Designing a nanobody against ribosomal RNA small subunit methyltransferase D

The target is ribosomal RNA small subunit methyltransferase D from Gammaproteobacteria: MLDLFAGSGGLGFEAASRQAEHVTMIELNDKAYKQIVSNIALVKADNIKAHHGDALSFLSQAGQPQDLVFIDPPFRKGLLPDVIERLESNGWLADNALIYIETEKELQLDAIPEHWDLLKEKTAGQVSYRLFERESQ

The starting nanobody, numbered sequentially along its chain: QVKLEESGGGLVQAGGSLRLSCAASGSTFSIGVMGWFRQAPGKEREFVADIDWRRGSTYYADSVKGRFTIYRDNYKNTVYLQMNSLKPEDTAVYYCNALDRIFLRDYWGQGTQVTVSS

Predicted complex (target, then binder):
């Protein structure tokens, strides 16, 4: 599992508690990153790793295929097309990977690859939530 | 698993106020949004208000803007709906809703009756 914009780390900690084998959390904010590291130590989570850095820079390296990816970027920053491209081009996605995406409600989501099947879509308040399944190419 | 328990409903005269509460328990770390829907007799369930659990932003149906306020407790998994200037048209069963961000699953409470008499 990969959480590219971890924030407090809530999704990653929940996934780890639901028996994910490996959880990687990416967080750019220094204070939030340090809190994630502190919480990993406090609960002795040996299946969670935190990376302090920019999600796009992290994705630019050669990836390991992930079965589950969460993409919850800062809204209205236009990051999503580059994130999607690097996930695909740099080997970050397994066959049948699940990809979770949060966006502002008004965003036209044109960057979705044709082989990503939309499984669920919800709108709540000002946020659109989408779950995709990636097919093999 | 997420369980939702509503409270605070009842009978109130028009112009009055009520505060609804919804307590979430269980696996709550992945809750993305909590909010309220309502259903009047013979009508479809309609959105009332919600709050983004992580961002704190709120959204309201036009029919309740300026009268209702949704907020959360920072130390409890509890969301509140403060309902002011109540009208007979606000009479409904109010349902708490929580959206689990993992697999996008909705959880619903059992509902609490709000009755506004003229």

All structures and binding changes described here are computed predictions rather than measurements.

1. How does S30K rate as a change to binding? Harmful, most likely. The binder's S30, in CDR1, rests against the target's helical E14. Lysine might seem a natural partner for glutamate, but the variant cannot be placed reliably on the target, so the cause is unclear.

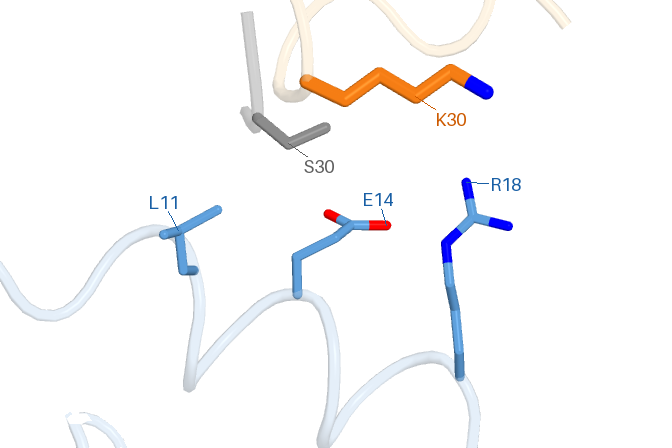
S30K beside target L11, E14 and R18, with the old side chain gray, the new one orange and target residues blue. Throughout, dashed lines are the polar contacts of just the one model drawn; the text follows the consensus of the predictions, so the two can differ.

2. Is V33F+D50A expected to keep, gain or lose binding? Likely to keep it. In CDR1, F33 retains valine's contacts with target A124 and Y129 and adds G125. In CDR2, A50 gives up aspartate's hydrogen bond to the G125 backbone. Gain and loss may cancel, and the starting design remains the running best.

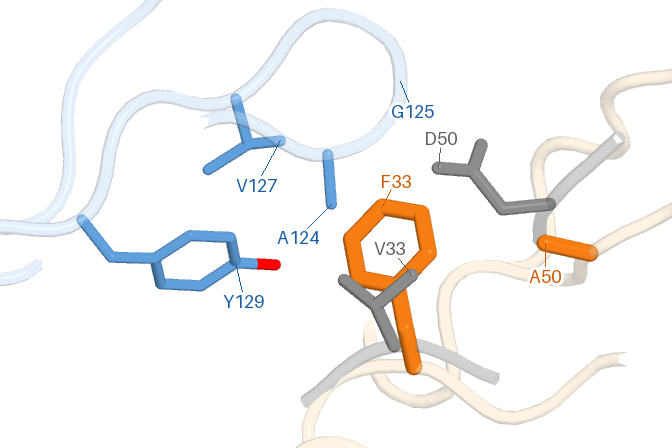
V33F+D50A near target A124, G125, V127 and Y129.

3. What would you expect D52N+D106E to do to binding strength? Probably weaken it. The binder's D52, in CDR2, only grazes target V127 and Y129, while its D106, in CDR3, forms a salt bridge with target K122. No dependable complex emerges, and this trial cannot separate the mutations.

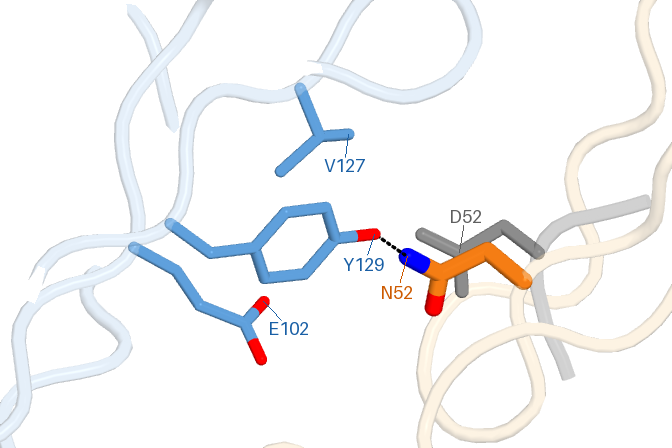
D52N near target E102, V127 and Y129.

4. How does D52N alone affect the favourability of binding? It is predicted to go down, again without a clear binding arrangement. Asparagine keeps roughly the size of aspartate but removes its charge. With so little direct contact at stake, that charge may help organise CDR2, which also carries R54 and R55.

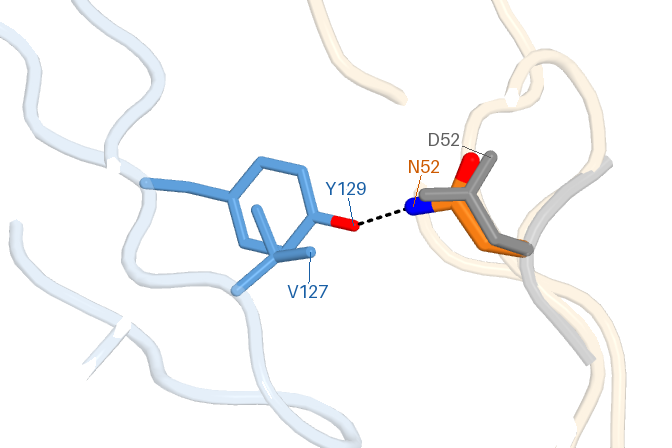
D52N beside target V127 and Y129.

5. What is your verdict on R54P: tighter, looser or the same? Looser, by prediction. Proline cannot make the salt bridge that joins the binder's R54 to the target's loop residue D72, and it also restricts the CDR2 backbone. Either could explain why the variant finds no settled position.

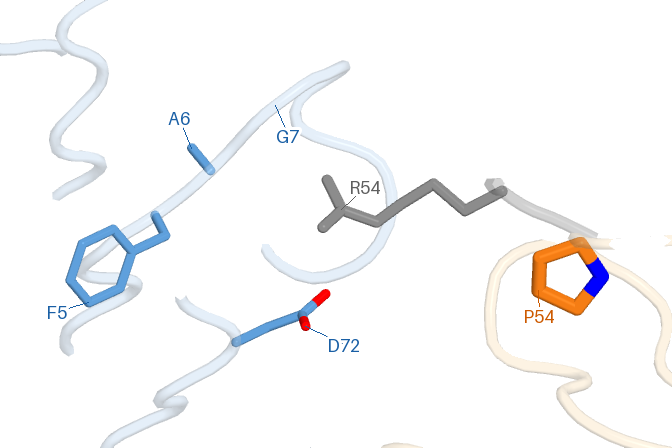
R54P near target F5, A6, G7 and D72.

6. Is R101V+L104Y worth pursuing? No, it is predicted to bind worse. In CDR3, R101 forms salt bridges with target D72 and E102, touches L11 and hydrogen-bonds to Y100. The binder's L104 nestles among target Y100, K120, Y129, R130 and L131. Valine cannot pair with acids, and tyrosine may be too bulky, but there is no trustworthy structure to test either idea.

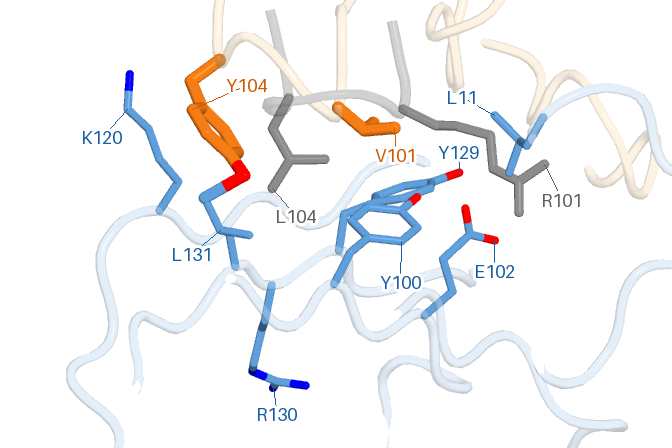
R101V+L104Y among target L11, Y100, E102, K120, Y129, R130 and L131.

7. How would you rate I102L for binding? Beneficial, most likely. In CDR3, I102 lies against target E14 and F70. Leucine keeps both contacts and also reaches the target helix at A15 and R18. Moving the branch farther from the backbone seems to fit this surface better. I102L joins the running best.

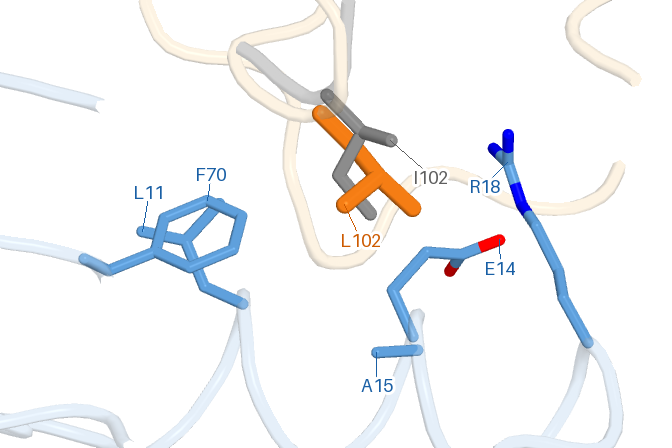
I102L among target L11, E14, A15, R18 and F70.

8. Should T28D+V33S keep, gain or lose binding? It is predicted to gain. In CDR1, T28 only brushes target E14, whereas D28 makes backbone hydrogen bonds with E14 and R18 and leans on R18, whose positive charge may offset repulsion from E14. The smaller S33 draws back from target A124 and Y129.

Elsewhere, the binder's G32 gains a backbone hydrogen bond to target Y129, and its D50 and D52 settle against target A124 and V127 respectively, although its R54 loses a salt bridge to target E102. Neither mutation can take sole credit, and both are carried forward.

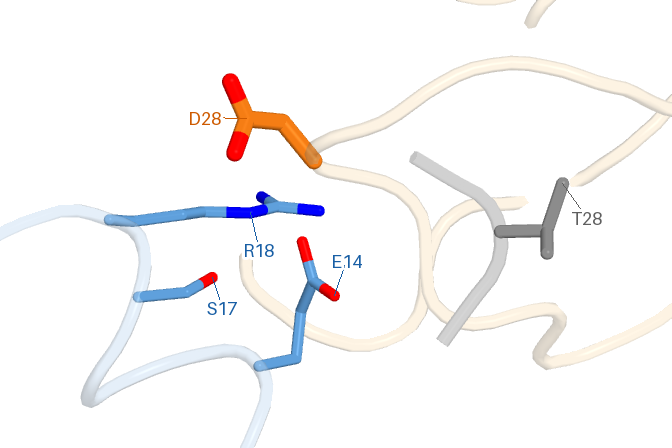
T28D near target E14, S17 and R18, with the old binder laid onto the new pose.

9. What, if anything, should S33N+D50E do to binding? Probably weaken it greatly. The binder's N33 now presses on target A124, while its E50 keeps aspartate's contact with A124 and hydrogen bond to the G125 backbone. However, the binder's D52 loses its hold on target V127 and Y129, and its R55 leaves V127. The longer side chains may together push CDR2 out of place.

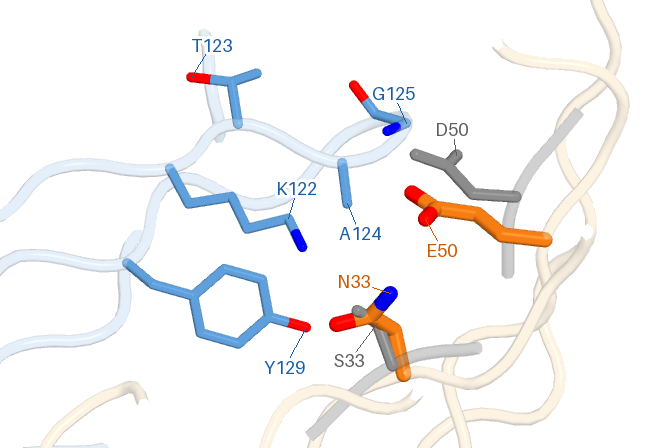
S33N+D50E near target K122, T123, A124, G125 and Y129.

10. What happens to the favourability of binding with L104I? It falls sharply in the prediction. Isoleucine keeps leucine's target neighbours and even adds L131, so the local contacts do not explain the drop. Farther away, the binder's G32, D50 and D52 lose contacts with target Y129, A124 and V127 respectively. Branching next to the backbone may change how the whole nanobody sits.

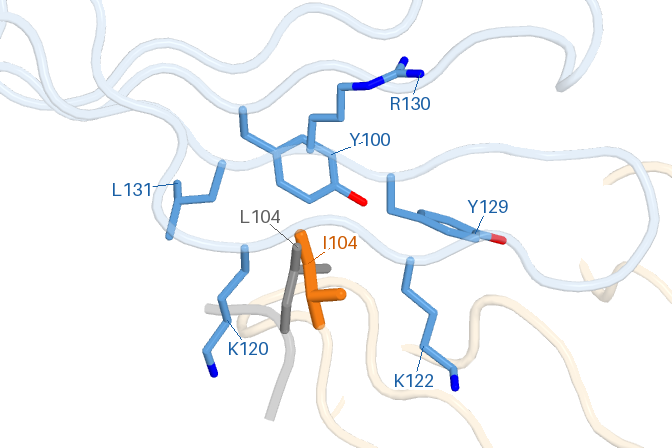
L104I among target Y100, K120, K122, Y129, R130 and L131.

11. Does S57A+L104Y make binding tighter, looser or the same? Much looser, as modelled, with no reliable placement. In CDR2, S57 touches target Q126 and hydrogen-bonds to its backbone, and alanine has no hydroxyl to offer. Tyrosine may also crowd leucine's site on the target's strands. Either mutation could be responsible.

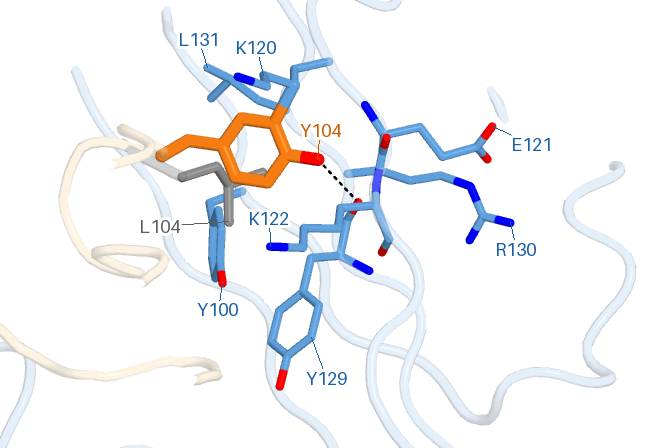
L104Y near target Y100, K120, K122, Y129 and L131.

12. Does G32Y merit pursuing? No, its predicted binding is far worse. In CDR1, G32 makes a backbone hydrogen bond to target Y129, whereas the tyrosine variant yields no convincing complex. The loop may need glycine's flexibility or lack room for a ring.

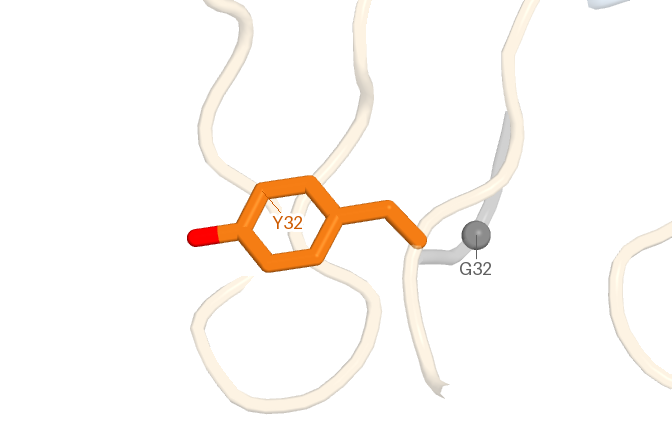
G32Y, with no target residue close enough to be drawn.

13. How should we rate S33D+R55K for binding? Very harmful, most likely. The binder's R55 forms salt bridges with target D72 and E102 and lies against F75 and V127. Lysine keeps the charge but lacks arginine's broad, flat head. Meanwhile, D33 puts a charge where serine skims target A124 and Y129. The modelled complex is too uncertain to show which matters more.

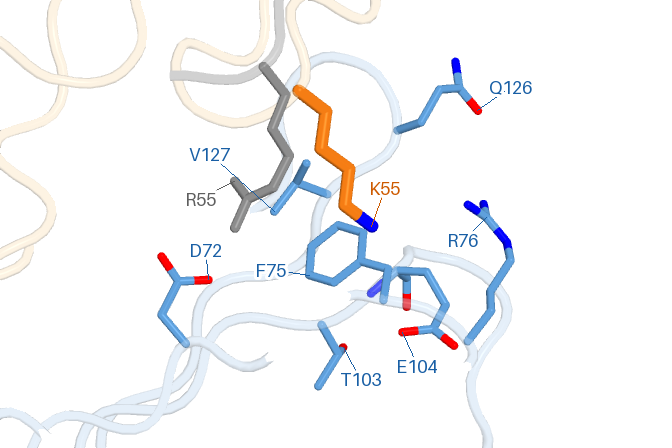
R55K near target D72, F75, Q126 and V127, with the variant laid onto the earlier design's pose.

14. Would you expect L104V+R105A to keep, gain or lose binding? Likely to lose a great deal. The shorter V104 still meets target Y100, K120 and Y129 but no longer reaches K122 or R130. Binder position 105 grazes target K120 before and after. The binder's D50 and D52 also lose contacts, much as with L104I, which suggests a similar shift, though R105A may contribute.

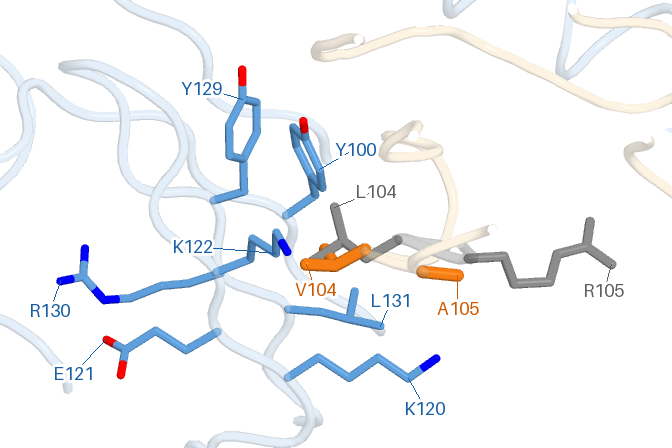
L104V+R105A near target Y100, K120, K122, Y129 and R130.

15. What might G32H+L102D do to binding strength? Probably weaken it severely. In the running best, L102 sits among target L11, A15, R18 and F70, a largely nonpolar patch where burying aspartate should be costly. Histidine adds bulk where the binder's G32 bonds to target Y129. Both are plausible causes, but no well-defined complex is predicted.

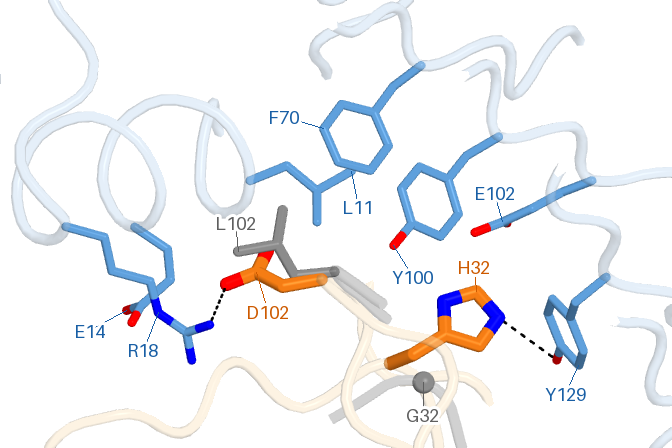
G32H+L102D with target L11, E14, R18, F70 and Y129.

16. How does the favourability of binding respond to W53I+D106E? It is predicted to go up. The binder's E106 keeps aspartate's salt bridge to target K122 and now also lies along that lysine, perhaps thanks to its extra length. Position 53, in CDR2, makes no lasting target contact with either side chain, though it could act indirectly.

The binder's R54 regains its bridge to target E102, and its F29 and S33 meet target E14 and Y129 respectively. Its D28 and G32 lose backbone bonds to target R18 and Y129, and its L104 leaves K122. The effects cannot be separated, and both mutations enter the running best.

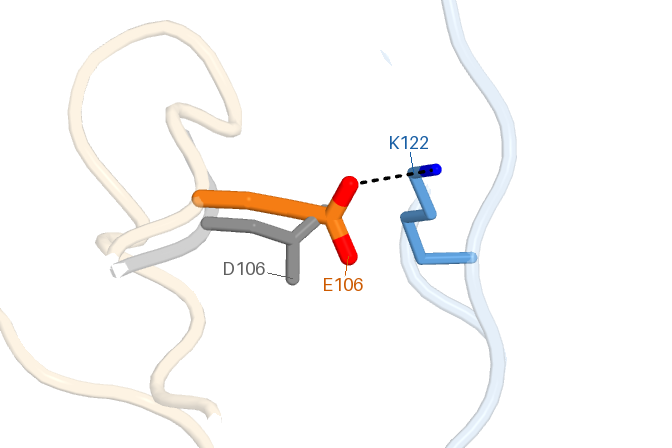
D106E beside target K122.

17. What is the verdict on S27Y+Y59Q: tighter, looser or the same? About the same, by prediction. In CDR1, Y27 trades a backbone hydrogen bond to target R18 for contact with E14 and R18. In CDR2, Q59 stays against target G125 and adds a hydrogen bond to K105. Contacts lost by the binder's F29 and S33 may offset these gains, and neither mutation is kept.

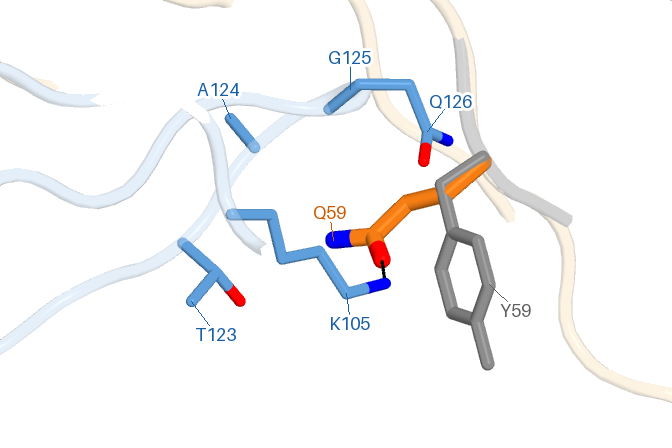
Y59Q near target K105, T123, A124, G125 and Q126.

The best design overall carries T28D+V33S+W53I+I102L+D106E and is predicted to bind far better than the start: QVKLEESGGGLVQAGGSLRLSCAASGSDFSIGSMGWFRQAPGKEREFVADIDIRRGSTYYADSVKGRFTIYRDNYKNTVYLQMNSLKPEDTAVYYCNALDRLFLREYWGQGTQVTVSS

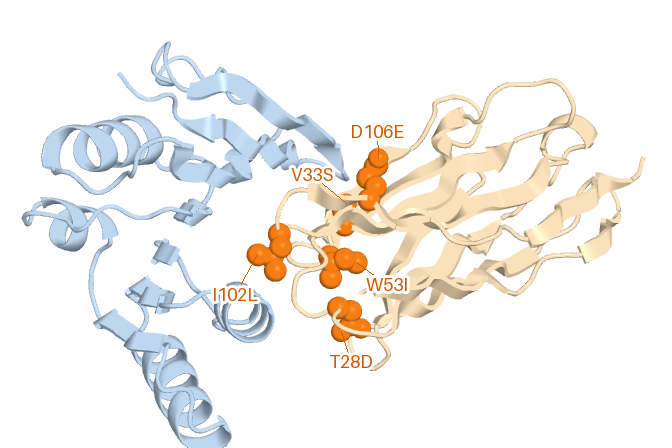
The final complex, with the target pale blue, the binder pale orange and side chains that differ from the start as orange spheres.

What, then, does this target want from a binder? The predictions favour arginines at binder positions 54, 55 and 101 facing the target's acidic D72 and E102, with acids at binder positions 100 and 106 meeting target R18 and K122. They also favour a precisely shaped hydrophobic stretch in CDR3: L102 between the target's helix and F70, F103 against target L68 and L98, and L104 across its strands. At both 102 and 104, leucine outperforms isoleucine.

Around the target segment from A124 to Y129, the predictions favour the binder's compact G32, S33, D50, D52 and S57, although only positions 32 and 52 are tested singly. They argue against lysine at binder position 30, a ring at 32, asparagine at 52 and proline at 54. Less certainly, since the evidence comes from paired mutations, they also discourage lengthening 33 and 50 together, replacing the arginines at 55 or 101, putting an acid at 102, or changing the size of the side chain at 104.